Designing a minibinder against a Gordionus SPRY domain protein

A cysteine, set in a strand near a run of three isoleucines, was the most distinctive residue of the site, and largely polar loops surrounded this hydrophobic patch. The target was SPRY domain-containing protein 7-like isoform X1 from Gordionus sp. m RMFG-2023, and the binder had 66 residues. All structures were computer models, and effects on binding were predicted from them, not measured.

Target sequence: MLNSFKYCWCKYNEFPKEELLCPVYLDTHFMGDDAIIIKNGQRLCGKGGALCNAPILQDKAYFEFVIQQSGKWSVGLSSRNINLNKTPLGNSENWVLKENGKIYNNNEIKGILPEVPGEGHIYGISYDHVELLFYKNGNQIENLSIKGLKGILYPLFFVNEGAIIDVHFNNFVFPAPFGYKQIMIEQSLL

Starting binder: MPRKYTDEEIDAAWEDFKERLEERGIPVDEAAKEAFLEVIKDYPADQYEKLFRAFLIYLGLLGLAQ

Backbone model:
């Protein structure tokens, strides 16, 4: 019953400097010109996109995000072949959920959330190289699975029109789905 | 691994950024300094001009620059 909120505070202020693993965060080297990254690589604001500093190469990966402020936004997976200054269209290089609750790839709608995303809810995305699954407040969204993803893919985040996104790459509010783990750089090196 | 700013570099950057804000007619107050300290934590030392751009845009988002 008792959650780990007591320890969540500590993770943002101080973490051991002797890290055996590189931390995962929104990367200032893979971001749009008018985007802003703050909160230790965990908040995206301004206008534009950013990629996570690591691709998903492990068997089963999970991350959470929160819409801290509404606007135009996209969240999903993308190859590095993306213009982070432009709203992702869900072309052949990326698979994106947008603020309208629709998931795009190949310039087509591939899925629709049962409810349009809202502020303050915690969304999750899992990927196992077979399917992309979505979660709201720790519960898998049923009857929604995006397949056909290919290539080396990075978590992608895009904001415009006042949108602000927080991303949780670790210390999740809700437990990761069984068998899924936070994104790990160490696994891509082994 | 991108190198972060030292405390001395942070102080120097703030003095430089204050001057740049004054040149633009943007108020230099405690809120502006707090925004600067928040943004600089996320940018490596070799992205100095990107840091200033992000800071300036962030001030605009906070309603501290027009």
């Amino acid at each position: 019953m008792l959650n780990s909120f007591k320890y969540c505070w500590c993770k943002y202020n101080e973490f051991p400097k002797e890290e055996l693993l590189c931390p995962v965060y929104l990367d200032t080297h893979f971001m749009g010109d008018d985007a802003i990254i703050i909160k230790n690589g965990q908040r995206l604001c301004g206008k534009g996109g950013a990629l996570c500093n690591a691709p998903i190469l492990q068997d089963k990966a999970y991350f959470e995000f929160v819409i801290q402020q509404s606007g135009k936004w996209s969240v999903g997976l993308s190859s590095r072949n993306i213009n982070l200054n432009k709203t992702p269209l869900g072309n052949s290089e990326n698979w994106v959920l947008k603020e309208n609750g629709k998931i795009y790839n190949n310039n087509e709608i591939k899925g629709i959330l049962p409810e349009v995303p809202g502020e303050g809810h915690i969304y999750g995305i899992s990927y196992d190289h077979v399917e992309l699954l979505f979660y709201k407040n720790g519960n898998q969204i049923e009857n929604l699975s995006i397949k056909g993803l290919k290539g080396i893919l990075y978590p992608l985040f895009f904001v415009n029109e006042g949108a602000i996104i927080d991303v949780h790459f670790n210390n999740f509010v809700f437990p990761a789905p069984f068998g899924y783990k936070q994104i790990m750089i160490e696994q891509s090196l082994l | 691994m991108p190198r972060k700013y030292t405390d001395e570099e942070i102080d120097a950057a703030w003095e430089d950024f204050k001057e740049r804000l004054e040149e633009r007619g943007i108020p230099v107050d405690e809120a502006a300094k707090e925004a600067f300290l928040e943004v600089i934590k996320d940018y490596p030392a070799d992205q100095y001009e990107k840091l200033f751009r992000a800071f300036l845009i962030y001030l605009g988002l906070l309603g501290l620059a027009q």

Each candidate was made from, and compared with, the best design so far, called the reference. Mutated residues always belong to the binder.

1. Aspartate in place of both Glu38 (helix 2) and Gln47 (a loop) was predicted to be strongly deleterious. Glu38 lost its salt bridge to target Lys39. Gln47 had packed against target Thr28 and His29 and hydrogen-bonded to Thr28, whereas Asp47 held no lasting contact. The shorter side chains probably fell short of their partners, and new contacts nearby did not compensate.

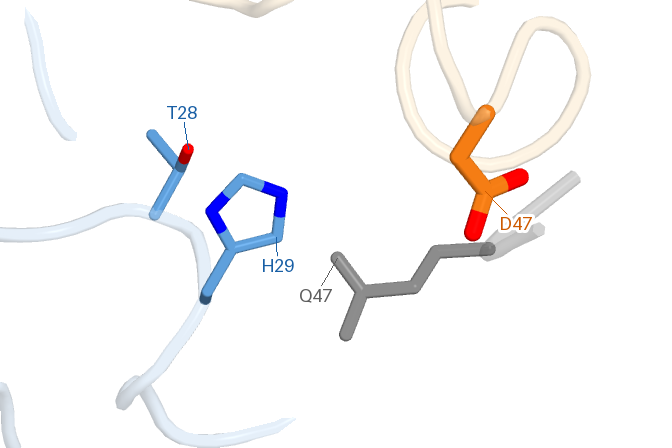
Aspartate in place of Gln47 near target Thr28 and His29, with the old side chain gray, the new one orange and target residues blue. Only one of the repeated predictions is pictured each time, with dashes for its possible hydrogen bonds; a bond that most other predictions lack is treated as absent in the text.

2. Asparagine in place of Ile57, in helix 3, gave a better predicted binder. Isoleucine had rested against target Asp34 and Ile36. Asparagine still touched Ile36 and added a hydrogen bond to Asp34, suggesting that an amide suited this border between charged and hydrophobic surface. This became the reference.

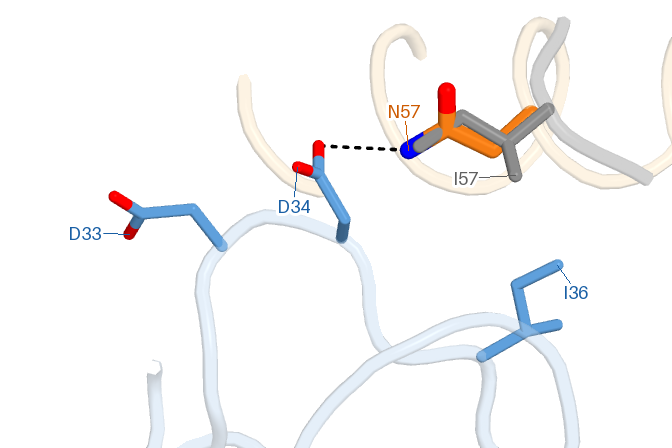
Asparagine in place of Ile57, with target Asp33, Asp34 and Ile36.

3. With proline in place of Asp42 (helix 2) and arginine in place of Tyr58 (helix 3), the binder was far less likely to bind, by the model. No reliable pose emerged. Asp42 had hydrogen-bonded to the backbone of target Lys39, Asn40 and Gly41, and Tyr58 had covered target Ile36 and Ile38. Proline offers no polar side chain and arginine brings charge to a hydrophobic patch, so either could have been responsible.

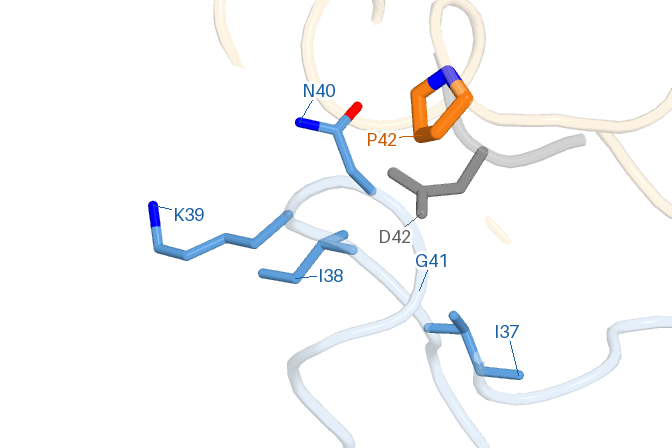
Proline in place of Asp42, overlaid on the earlier pose beside target Ile37 through Gly41.

4. Serine in place of Pro44 (a loop), together with lysine in place of Arg53 (helix 3), was predicted to diminish binding. Lysine kept the salt bridge to target Asp34 and the hydrogen bond to the Asp33 backbone, but lost the packing against Asp33. Position 44 only grazed the target either way. Reduced packing or a floppier loop might have explained the decline.

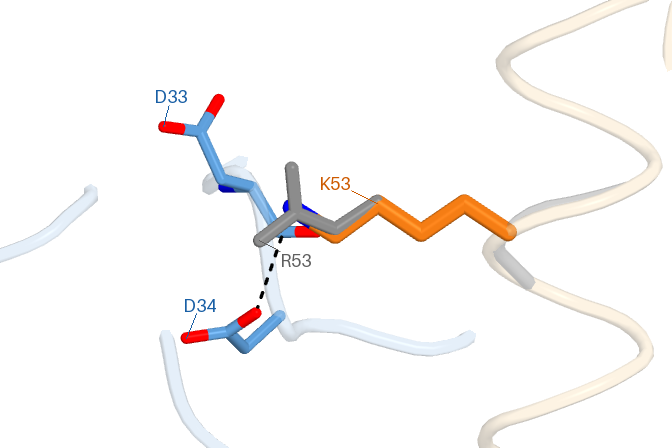
Lysine in place of Arg53 near target Asp33 and Asp34, with the old binder overlaid on the new pose.

5. Alanine in place of Tyr58 made a much poorer predicted binder. The model could no longer place it with confidence. A methyl group presumably could not cover target Ile36 and Ile38 as the ring had, and this single mutation showed that the tyrosine mattered in its own right.

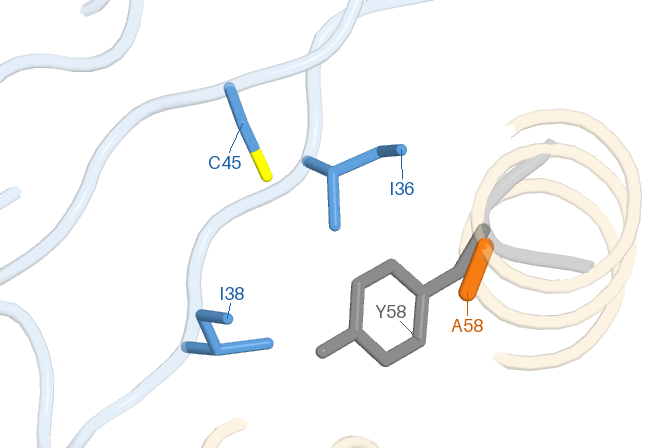
Alanine in place of Tyr58, overlaid on the earlier pose near target Ile36, Ile38 and Cys45.

6. Aspartate in place of Val39, in helix 2, was predicted to diminish binding sharply. Valine had only brushed target Ile38, yet the mutant had no dependable pose. A carboxylate beside that isoleucine may have been costly to strip of water, or may have unsettled the binder's own packing.

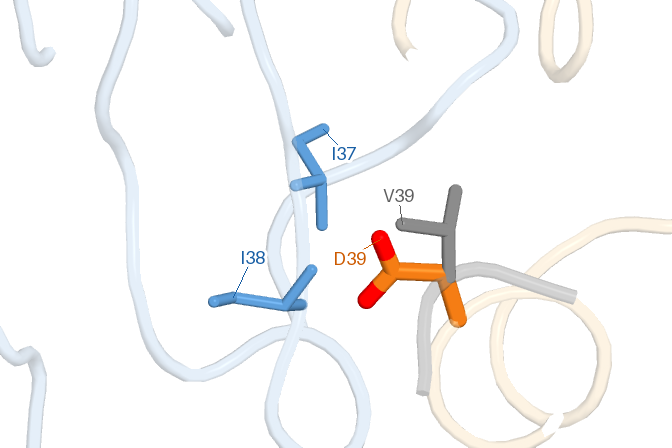
Aspartate in place of Val39, overlaid on the earlier pose near target Ile37 and Ile38.

7. Methionine in place of both Lys50 and Ala54, in helix 3, was predicted to be highly deleterious. The binder's placement became uncertain. Lys50 had hydrogen-bonded to the backbone of target Thr28 and packed against Met31, while Ala54 had lightly touched target Ile36. Methionine cannot donate that hydrogen bond, although crowding at position 54 was also possible.

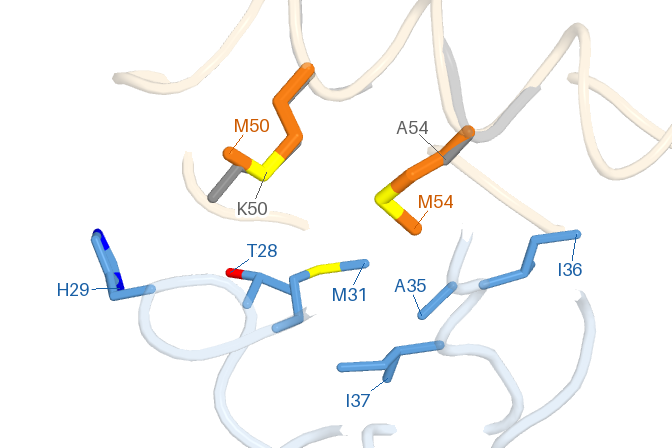
Methionine in place of Lys50 and Ala54, overlaid on the earlier pose near target Thr28, Met31 and Ile36.

8. Isoleucine in place of Val39 and leucine in place of Lys50 left the binder much less likely to bind, by the model. Ile39 packed against target Ile38, and Leu50 kept the contact with target Met31, but the hydrogen bond to Thr28 vanished. Binder Arg53 also switched its salt bridge from Asp34 to Asp33. The lost lysine amine, shared with the previous candidate, was a plausible cause.

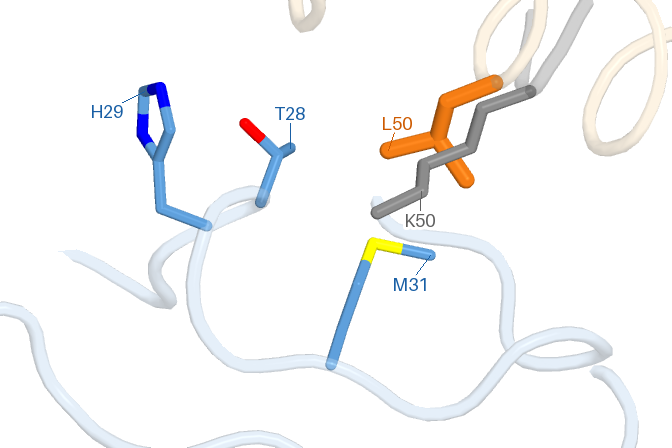
Leucine in place of Lys50, with target Thr28, His29 and Met31.

9. Serine in place of Asp42, with lysine in place of Gly60 (helix 3), was predicted to boost binding. Serine kept the hydrogen bonds to the backbone of target Asn40 and Gly41, though not Lys39, and position 60 made no steady contact before or after. Binder Val39, Tyr43 and Tyr58 gained packing against target Ile38, Ile37 and Cys45, respectively, while Glu38 lost its salt bridge. The small serine may have allowed closer seating, or lysine may have steadied the helix. Both mutations were carried forward.

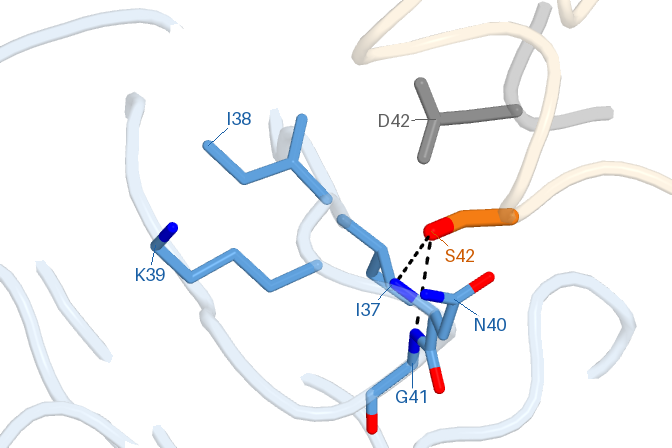
Serine in place of Asp42, beside target Ile37 through Gly41.

10. Isoleucine in place of both Glu34 (helix 2) and Ala54 was predicted to be beneficial. Position 34 stayed out of contact, and Ile54 just reached target Met31 as well as Ile36. The pose shifted: binder Ser42 exchanged its hydrogen bond to Gly41 for one to Lys39, and Ser42 and Val39 each lost some packing. These contacts did not clearly explain the gain. The candidate became the reference.

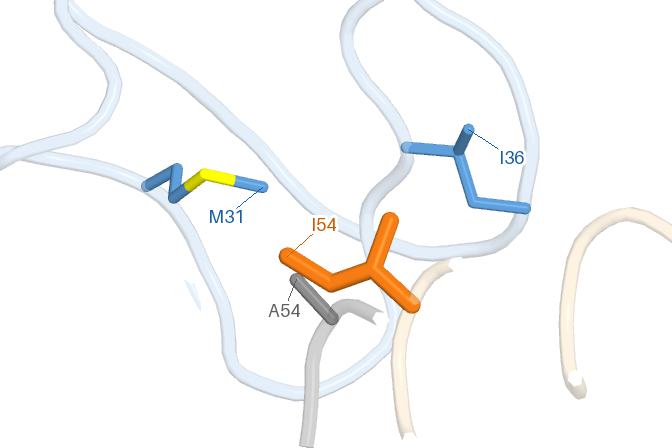
Isoleucine in place of Ala54, with target Met31 and Ile36.

11. Leucine in place of Asp7 and lysine in place of Ile10, both in helix 1, yielded a far poorer predicted binder. No convincing pose was found, although neither original residue had steadily touched the target. Contacts offered no explanation, but the binder's own fold may have suffered.

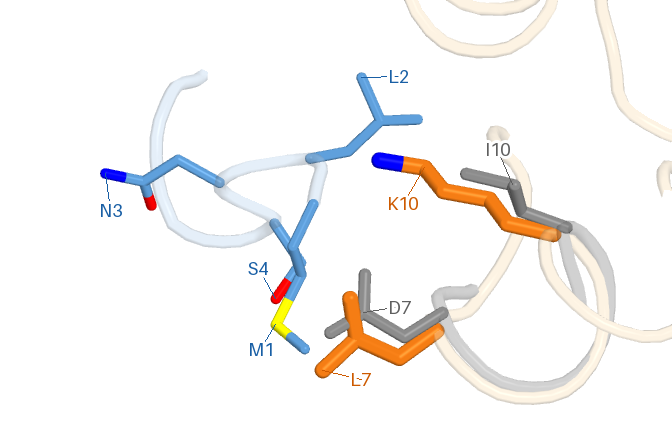
Leucine in place of Asp7 and lysine in place of Ile10, overlaid on the earlier pose with target Met1 through Ser4.

12. Alanine in place of Arg53 was predicted to diminish binding greatly. The hydrogen bond to the backbone of target Asp33 disappeared, the pose moved, and binder Asn57 lost its packing on Ile36. A long, basic side chain apparently helped hold helix 3 against this acidic loop.

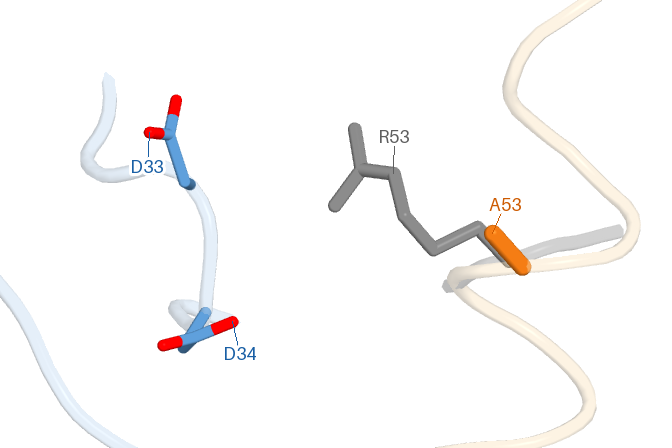
Alanine in place of Arg53, with target Asp33 and Asp34.

13. Valine in place of Met1, at the binder's N-terminus, and isoleucine in place of Leu37 (helix 2) were together predicted to be neutral. Neither original residue had a stable contact. In a shifted pose Ile37 met target Tyr12, to no evident advantage, and the reference stood.

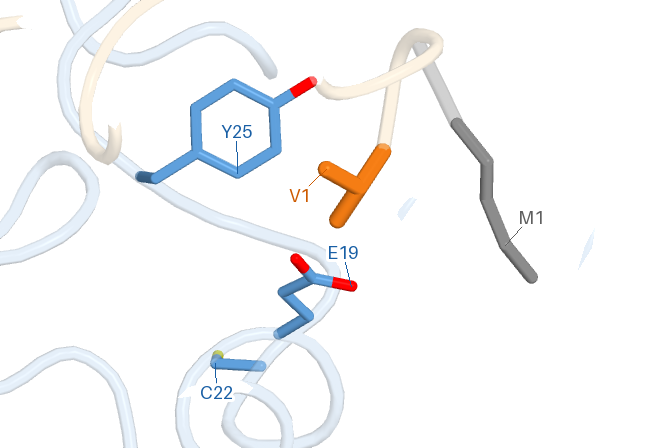
Valine in place of Met1, with target Glu19, Cys22 and Tyr25 and the old binder overlaid on the new pose.

14. Tryptophan in place of Tyr58, with methionine in place of Leu61 (helix 3), was predicted to be severely deleterious. Tryptophan touched the same target residues as tyrosine (Ile36, Ile38 and Cys45), and methionine kept the contact with Cys45 while adding Ile164. The contacts did not account for the drop, though the larger ring may have fitted less well.

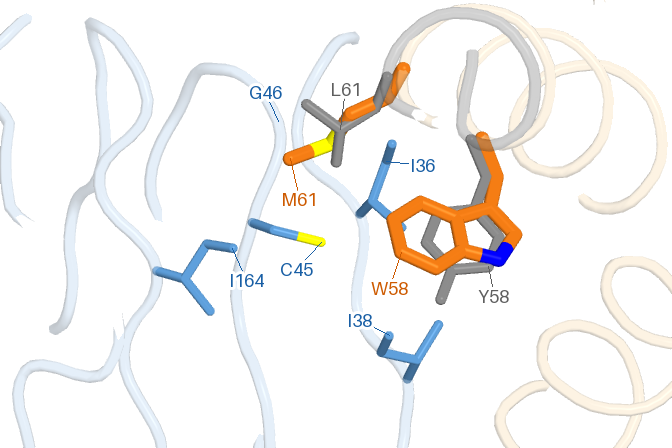
Tryptophan in place of Tyr58 and methionine in place of Leu61, with target Ile36, Ile38, Cys45 and Ile164.

15. Asparagine in place of Ser42 and tryptophan in place of the loop residue Tyr43 made binding far less likely, by the model. No trustworthy pose remained. Ser42 had hydrogen-bonded to the backbone of target Lys39 and Asn40, while Tyr43 had packed against target Thr28, Met31 and Ile37 and hydrogen-bonded to the Ile37 backbone. Both replacements were larger and might have crowded this region.

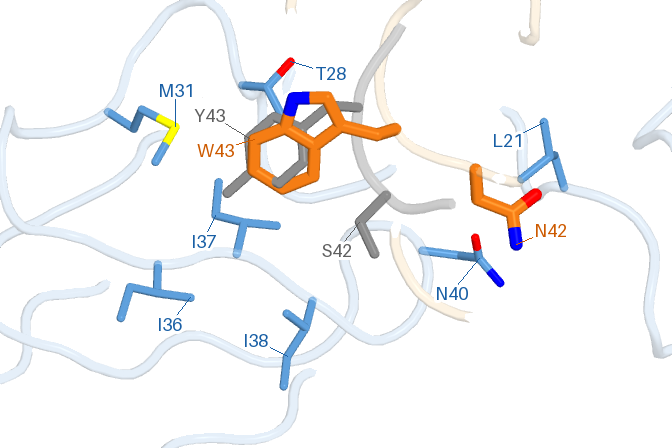
Tryptophan in place of Tyr43 and asparagine in place of Ser42, overlaid on the earlier pose near target Thr28, Met31, Ile37 and Asn40.

16. Arginine in place of Lys4, in the N-terminal loop, and alanine in place of Tyr43 produced a much poorer predicted binder. Its position on the target was unresolved. Lys4 had merely skimmed target Asn40, so losing the tyrosine's packing and hydrogen bond was the likelier cause, though it was not tested alone.

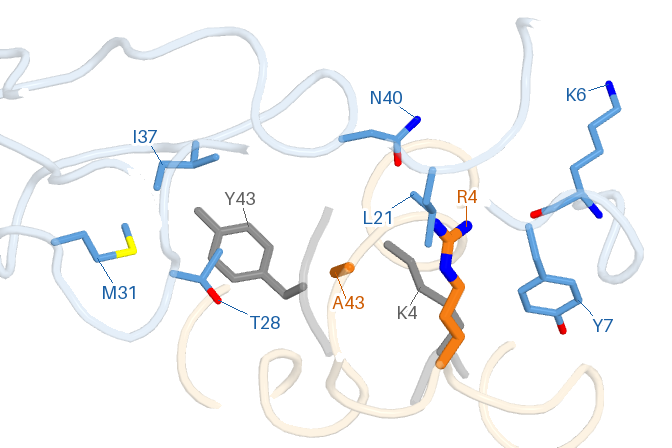
Alanine in place of Tyr43 and arginine in place of Lys4, overlaid on the earlier pose near target Thr28, Met31, Ile37 and Asn40.

17. Histidine in place of Pro44 and tyrosine in place of Lys50 were predicted to be deleterious. In a shifted pose, His44 hydrogen-bonded to target Thr28 and packed against His29, both of which proline had only grazed, and binder Asp46 gained a hydrogen bond to His29. Tyr50, however, lost the lysine's bond to the Thr28 backbone, which may have outweighed these additions.

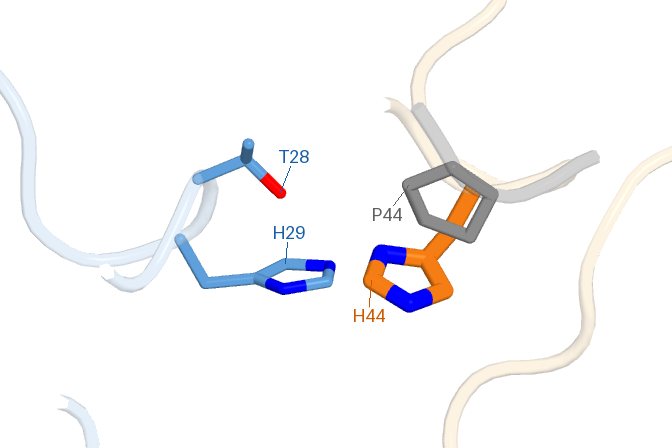
Histidine in place of Pro44, with target Thr28 and His29.

Candidate 10 was the best overall, a far better predicted binder than the starting design, with a confidently modelled interface. It carried Ile34, Ser42, Ile54, Asn57 and Lys60.

Final binder: MPRKYTDEEIDAAWEDFKERLEERGIPVDEAAKIAFLEVIKSYPADQYEKLFRIFLNYLKLLGLAQ

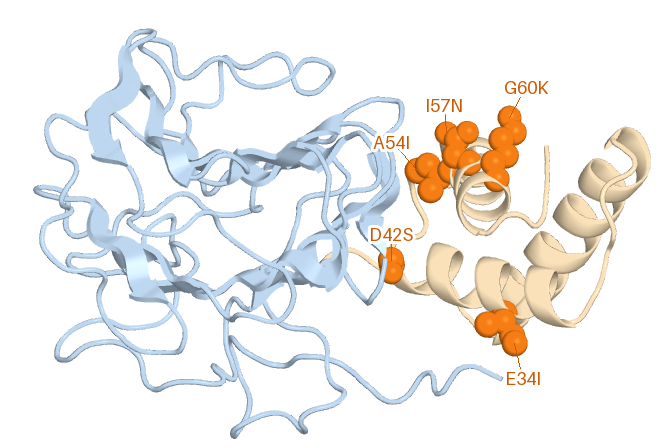
The final complex, with the target pale blue, the binder pale orange and side chains that differ from the start shown as orange spheres.

The predictions favored two binder tyrosines on the hydrophobic patch: Tyr58 over target Ile36, Ile38 and Cys45, with Leu61 alongside, and Tyr43 against target Thr28, Met31 and Ile37. Around them, they favored polar side chains able to reach the target's backbone: a small serine at 42 for Lys39 and Asn40, Gln47 and Lys50 for Thr28, and Arg53 for Asp33. Asparagine was preferred to isoleucine at 57, although its hydrogen bond to Asp34 did not persist in the final model.

The clearest things to avoid, by the model, were alanine at 53 or 58 and aspartate at 39. Every replacement of Tyr43, Pro44, Gln47 or Lys50 also fared worse, as did tryptophan or arginine at 58 and proline or asparagine at 42, but these came with second mutations and were weaker evidence.